Side-chain substitutions in a minibinder against an SsgA family protein

The target is an SsgA family sporulation/cell division regulator from Streptomycetaceae.

Target sequence: MVEKREPVTTVVRRVTAAVGIPGELVVPLSAEFCYDMADPYAVRLSFSTLEIEPVVWVFARLLLEEGMHRPVGVGSVLVSPPHWCHRDFMRIVLRSRADEGAARIEVPSVEVGEFLRRSYTLVPPGAESLHVDVDRALAALMDRCE

Starting binder sequence: MSEERRKILEEMKEKRKKAKFARLEERKNGVVLVLITDDELIIYYIREDSVKVLILSKNGRVKTVSVS

The predicted pose of the binder on its target:
């Protein structure tokens, strides 16, 4: 059988995340990081099941990269590197804009590093603007404006 | 058991009916129930005298509820 090879446009990496309320013990859940070169500034984190559309968060790729080295936050997302007491995991804290609560998500830092490295082979840091479809984005905006 | 706790546990039963994924974990001081529905990831921390709930909705909405 001859397999037709398509160009790679996404990076997907499955991880076991630990999720919970800050201050509570976390629970392990299957999660997935996704990067799509058509949305080059963003990464997606989802919690998938076999039967339903995944619950998805979208945040900046740069935020994830910087958060591997120092605590950084933008808006509702705070990313922190592994603490010396817990060296294998980085932390993502998600908050609602209405301050209705927060989730703590711990992910293996090695897995995030590999995910980012793979995403950089698609779109290097600093080259994101070359992959933005301005005409498509403008058309979508014009449709919403009526 | 408080009225608020009872109400949350009754809502939990309704959410369980809608869930496509459910996992119960026993802990020393209570249980943790994880539910995933069509548009929510919900984690219940149920103890004898309290309940805490984390709700992660599509498009980044996060809500927590604590009742003791």
């Amino acid at each position: 059988m001859v397999e037709k090879r398509e160009p790679v446009t996404t990076v997907v990496r499955r991880v076991t995340a630990a999720v919970g309320i800050p201050g509570e013990l976390v629970v392990p859940l299957s999660a997935e990081f996704c990067y799509d070169m058509a949305d080059p500034y963003a990464v997606r984190l989802s919690f998938s099941t076999l039967e339903i559309e995944p619950v998805v968060w979208v945040f900046a790729r740069l935020l994830l990269e910087e958060g591997m080295h120092r605590p950084v936050g933008v808006g509702s997302v705070l990313v922190s590197p592994p603490h010396w007491c817990h060296r294998d995991f980085m932390r993502i804290v998600l908050r609602s804009r209405a301050d209705e609560g927060a989730a703590r998500i711990e992910v293996p830092s090695v897995e995030v590093g590999e995910f980012l490295r793979r995403s950089y082979t698609l779109v290097p840091p600093g080259a994101e603007s070359l992959h933005v479809d301005v005409d498509r984005a403008l058309a979508a905006l014009m449709d919403r404006c009526e | 058991m408080s009225e608020e706790r009872r109400k949350i546990l009754e809502e939990m039963k309704e959410k369980r009916k809608k869930a496509k994924f459910a996992r119960l974990e026993e802990r020393k001081n209570g249980v943790v129930l994880v539910l995933i529905t069509d548009d929510e990831l919900i984690i219940y921390y149920i103890r004898e005298d309290s309940v805490k709930v984390l709700i992660l909705s599509k498009n980044g909405r996060v809500k927590t509820v604590s009742v003791s």

Nothing here comes from experiment: the structures and the outcomes are all computed predictions.

The first trial makes F21H and G60V in the starting binder, our initial reference, and is predicted to impair binding greatly. H21 lies against target T49, as the phenylalanine did. V60 adds contacts with target W57, L94, S96 and A102, but binder V62 loses L94 and A102. The new valine may be displacing its neighbour, though the histidine could share the blame.

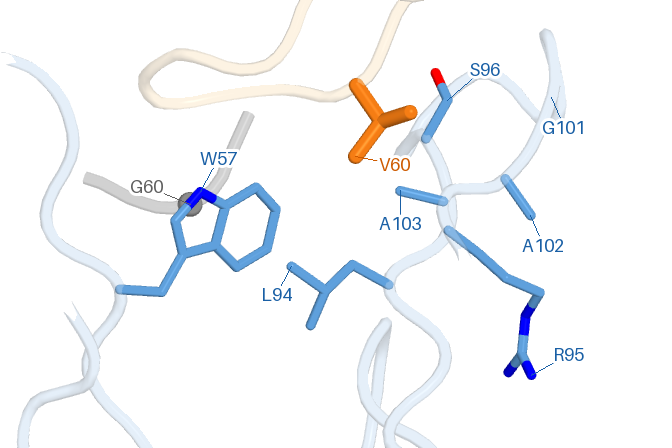
G60V near target W57, L94, S96 and A102, with the old binder laid onto the new pose, the old residue gray, the new one orange and target residues blue. These views use one predicted model apiece and draw its polar contacts as dashes; the text goes by what most predictions agree on, which may be fewer bonds.

Y45N with S57W comes out behind in the prediction. On the binder's third strand, Y45 rests on target I21 and E24 and hydrogen bonds to the backbone of I21 and L25. The shorter asparagine only grazes E24, and binder R47 loses its salt bridge to that residue. The new tryptophan hardly reaches the target, so the missing tyrosine is the likelier cause.

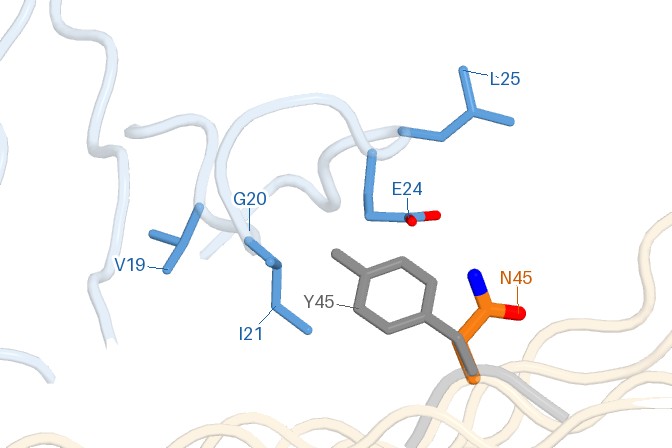
Y45N beside target I21, E24 and L25.

Pairing E40Q with L54M gives a design that is inferior by the score. Position 40 stays at the margin, near target V55. M54 keeps the leucine's contacts with target G20, I21 and A103 and adds V19. These contacts do not explain the decline.

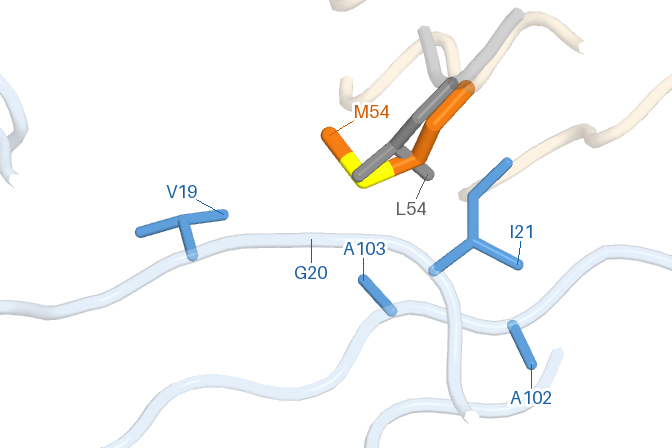
L54M with target V19, G20, I21 and A103.

R23K and V62S together fall far behind in the prediction. Lysine preserves the hydrogen bond to the backbone of target P28, which points suspicion at position 62. There, on the fifth strand, valine nestles among target W57, L94, R95, G101 and A102. Serine trades this packing for hydrogen bonds to L94 and S96, probably a poor exchange in a largely nonpolar hollow.

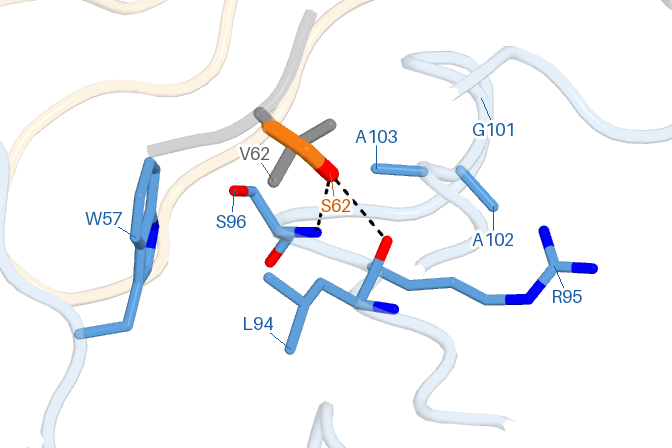
V62S among target W57, L94, R95, S96 and A102.

The single substitution T64Y is predicted to impair binding severely. Both residues lean on target I21 and G101, but the main-chain hydrogen bond to target E100 disappears with tyrosine, as does the bond from binder Y45 to target I21. The ring seems too bulky to let the two backbones sit together.

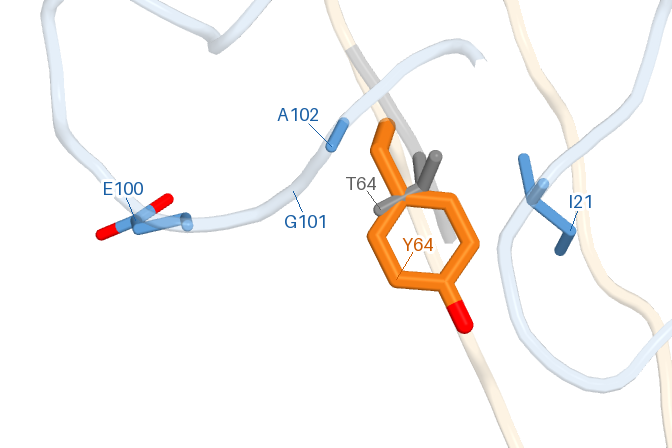
T64Y next to target I21, E100 and G101.

R61N leaves the prediction essentially unchanged. The arginine only brushes target W57, S96 and E100, and asparagine makes no lasting contact, so there is apparently little to lose.

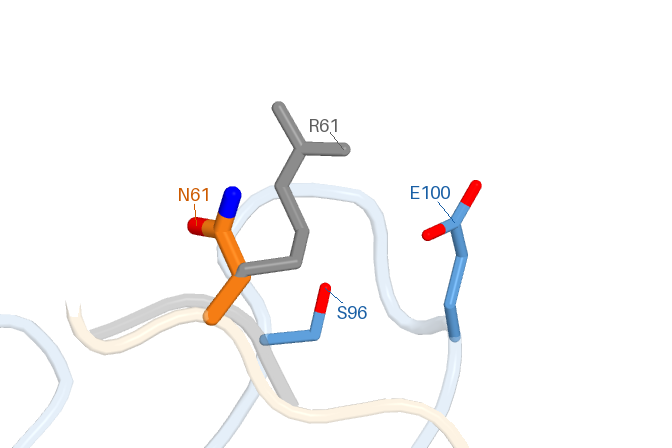
R61N near target S96 and E100.

With R27S and K58R, the binder is inferior by the score. Serine gives up the arginine's contact with target L25 and its hydrogen bond to the backbone of V26. In a binder loop, R58 settles against target P54, whereas the lysine scarcely met the target. The loss at 27 may outweigh that gain, but the two effects cannot be separated.

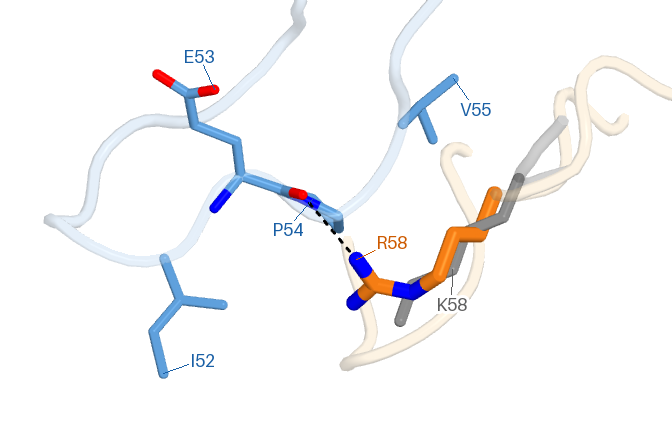
K58R alongside target E53, P54 and V55.

D38V alone makes no real difference to the prediction. This loop position goes from skimming target E53 to skimming I52 and P54, presumably too distant for its charge to matter much.

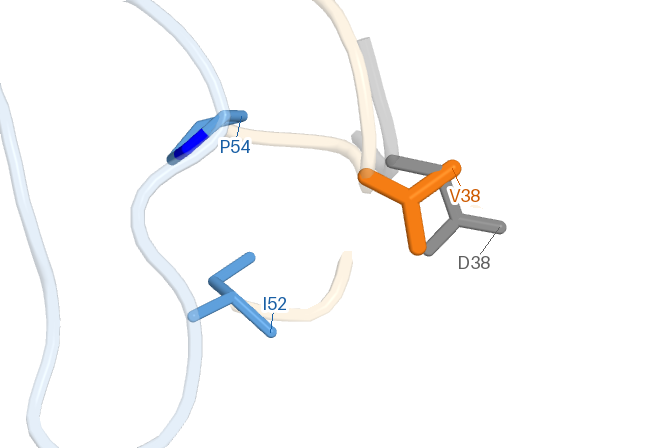
D38V near target I52 and P54.

R27L is predicted to improve binding, and this design becomes the reference. The contacts do not say why: leucine, on the first strand, loses the hydrogen bond to target V26 and touches L25 only lightly. That bond is evidently dispensable. A medium-sized nonpolar side chain may simply suit the surroundings of target L25.

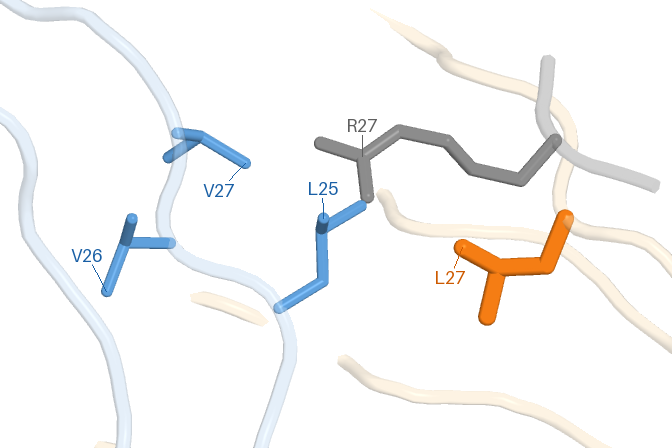
R27L beside target L25, V26 and V27.

L27I with D38Y comes out level with the new reference, so neither is kept. Isoleucine grazes target L25 just as leucine does. Y38 reaches far enough to rest on target I52, with no evident benefit to the pair.

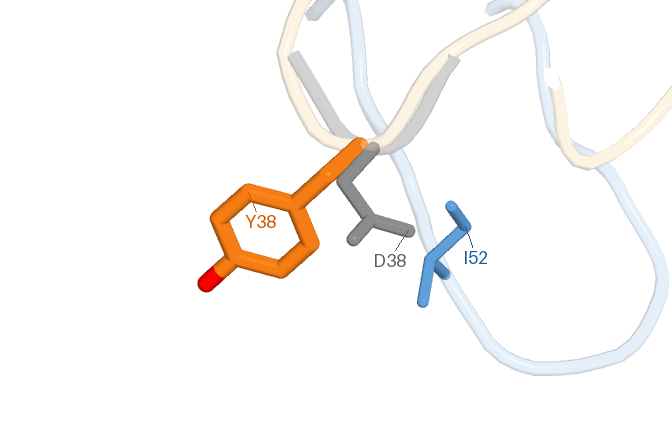
D38Y with target I52.

The next trial combines V62W and T64Q and is far inferior by the score. Tryptophan retains the valine's packing partners but loses a backbone hydrogen bond to target S96. Glutamine bonds to the backbone of target A102, while the main-chain link to E100 goes, and binder L56 parts from target A103. The larger side chains plausibly push the fifth strand out of position.

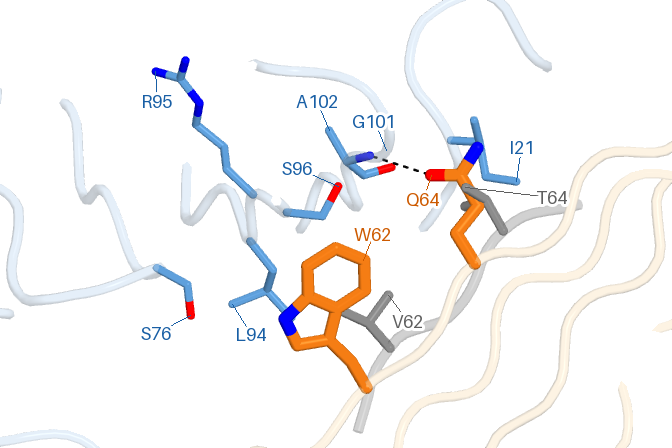
V62W and T64Q among target I21, L94, S96, E100 and A102.

I36M with T64V comes out ahead in the prediction, and both pass into the reference. On the second strand, M36 keeps the contact with target T49 and extends to P54. Valine, nearly the same shape as threonine, preserves the contacts with target I21 and G101 and the main-chain bond to E100, although binder V62 loses G101. The gain could come from methionine's reach, from a methyl replacing a hydroxyl near target I21, or from both.

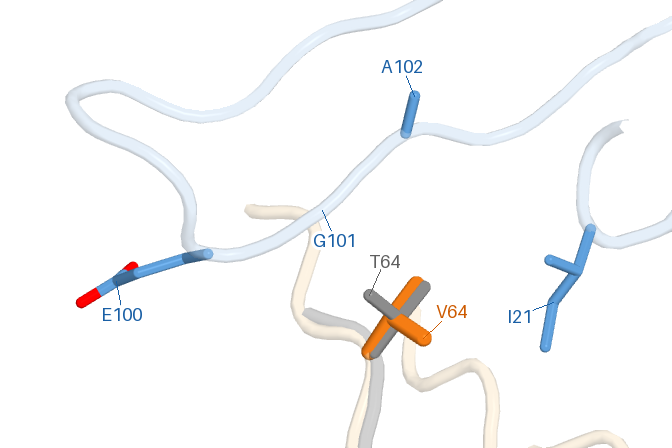
T64V next to target I21, E100 and G101.

F21Y and D38V are neutral by the score and are not carried forward. Tyrosine sits on target T49 as phenylalanine does, and V38 again stays on the fringe of target I52 and P54.

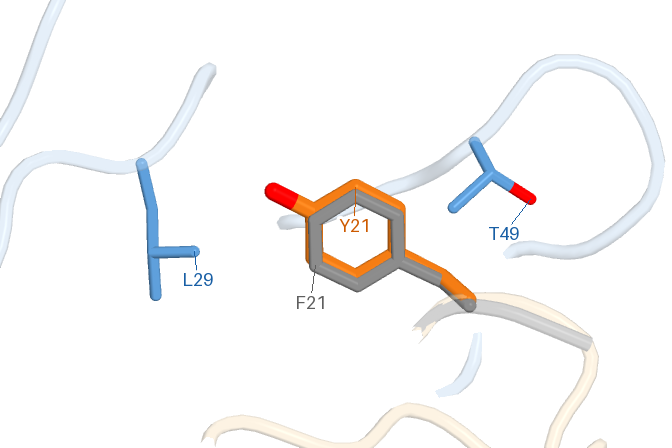
F21Y with target L29 and T49.

Introducing V34F and V62H is predicted to impair binding. F34 adds target L29 to its contact with V27, but H62 holds only target L94, letting go of W57 and A102. Binder V64 also loses its main-chain bond to target E100. Several contacts form elsewhere, yet they seem not to compensate for a polar ring in the valine's place.

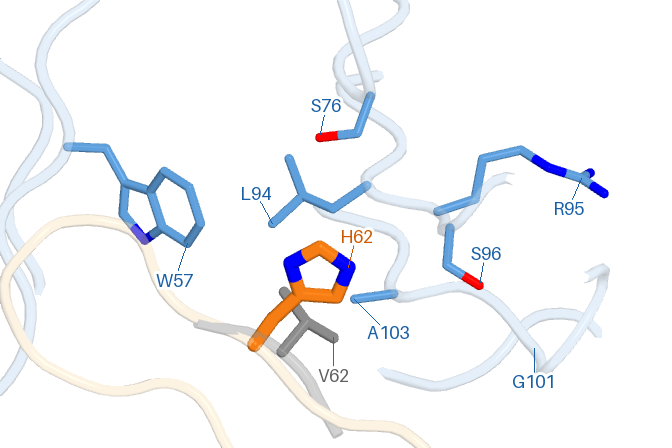
V62H among target W57, L94, R95 and S96.

D39L with V64Y puts the design behind in the prediction. Loop position 39 is only just in reach of target P54 either way. Y64 still meets target I21 and G101 but lacks the main-chain bond to E100, the same pattern as T64Y, which makes tyrosine the probable cause.

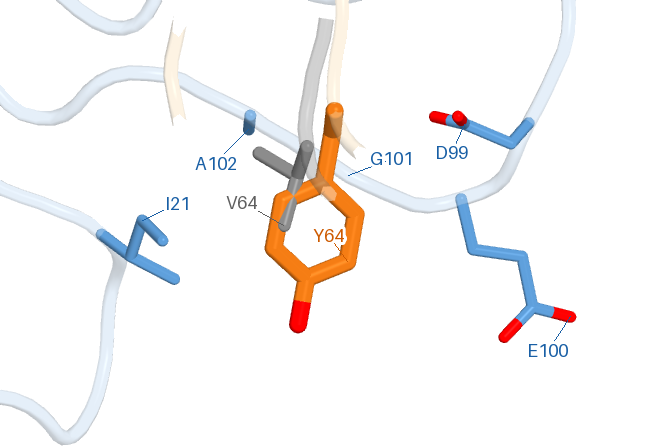
V64Y near target I21, E100 and G101.

L56Y and G60M yield a design that is markedly inferior by the score. On the fourth strand, Y56 keeps target V55 and exchanges A103 for F47, W57 and L94, while M60 lies on target W57 and V58. Meanwhile binder V62 loses target W57 and A102, and binder V64 loses its bond to E100. As in the first trial, added bulk around target W57 appears to dislodge the fifth strand.

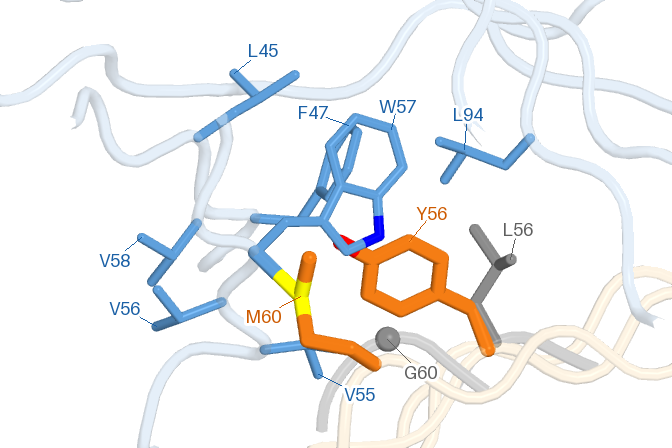
L56Y and G60M with target F47, V55, W57, V58 and L94.

E25F with S57D is predicted to improve binding, and both are kept. The glutamate on the first strand hardly engaged target V27 and P28, whereas phenylalanine covers both. Binder V32 and V34 pick up target V27 and L29 respectively, and binder R61 forms a salt bridge with target E100, though binder R23 loses its bond to P28. D57 remains peripheral, near target P54 and V55. An aromatic ring on a nonpolar patch is the likelier explanation, but neither substitution is tested alone.

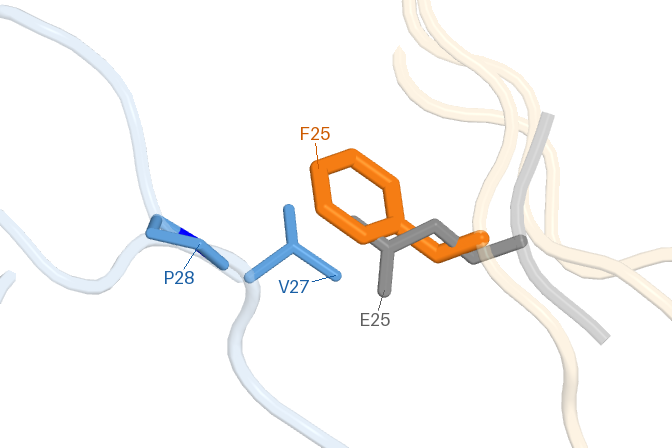
E25F beside target V27 and P28.

That design, carrying E25F, R27L, I36M, S57D and T64V, is the best of the run. It comes out far ahead of the start in the prediction, and its interface is modelled with confidence.

Final binder sequence: MSEERRKILEEMKEKRKKAKFARLFELKNGVVLVLMTDDELIIYYIREDSVKVLILDKNGRVKVVSVS

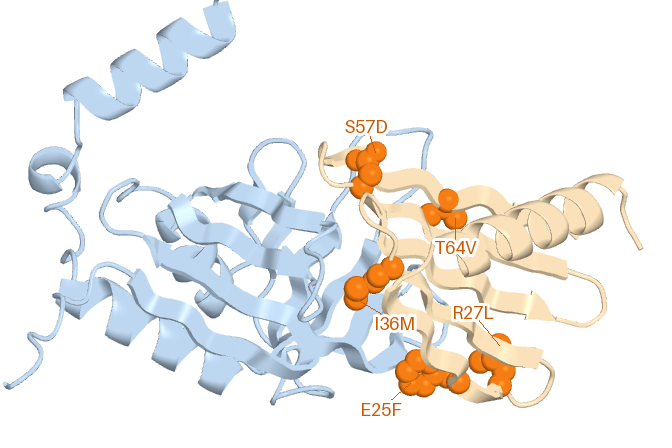
The whole final complex, with the target pale blue, the binder pale orange and the side chains that differ from the start as orange spheres.

Against this target, the predictions favor nonpolar cover along the target's L25 to L29 stretch: leucine or probably isoleucine at binder position 27, phenylalanine at 25, and valines at 32 and 34. In the middle of the interface they favor keeping binder Y45, whose ring and hydroxyl engage the target's I21 to L25 loop, with R47 and K52 pairing with target E24. Binder M36, L41, I43, L54 and L56 supply the surrounding hydrophobic surface. On the fifth strand the preference is for compact branched residues: valine at 62 against target L94 and A102, and valine or threonine at 64, which allow the main-chain bond to target E100.

The predictions disfavor tyrosine at 64. Judging from paired substitutions, they also argue against polar or large residues at 62, a short polar residue at 45, and extra bulk at 56 and 60, where new contacts come at the expense of existing ones. Binder positions 38 and 61 tolerate the changes tried but show no predicted gain from them.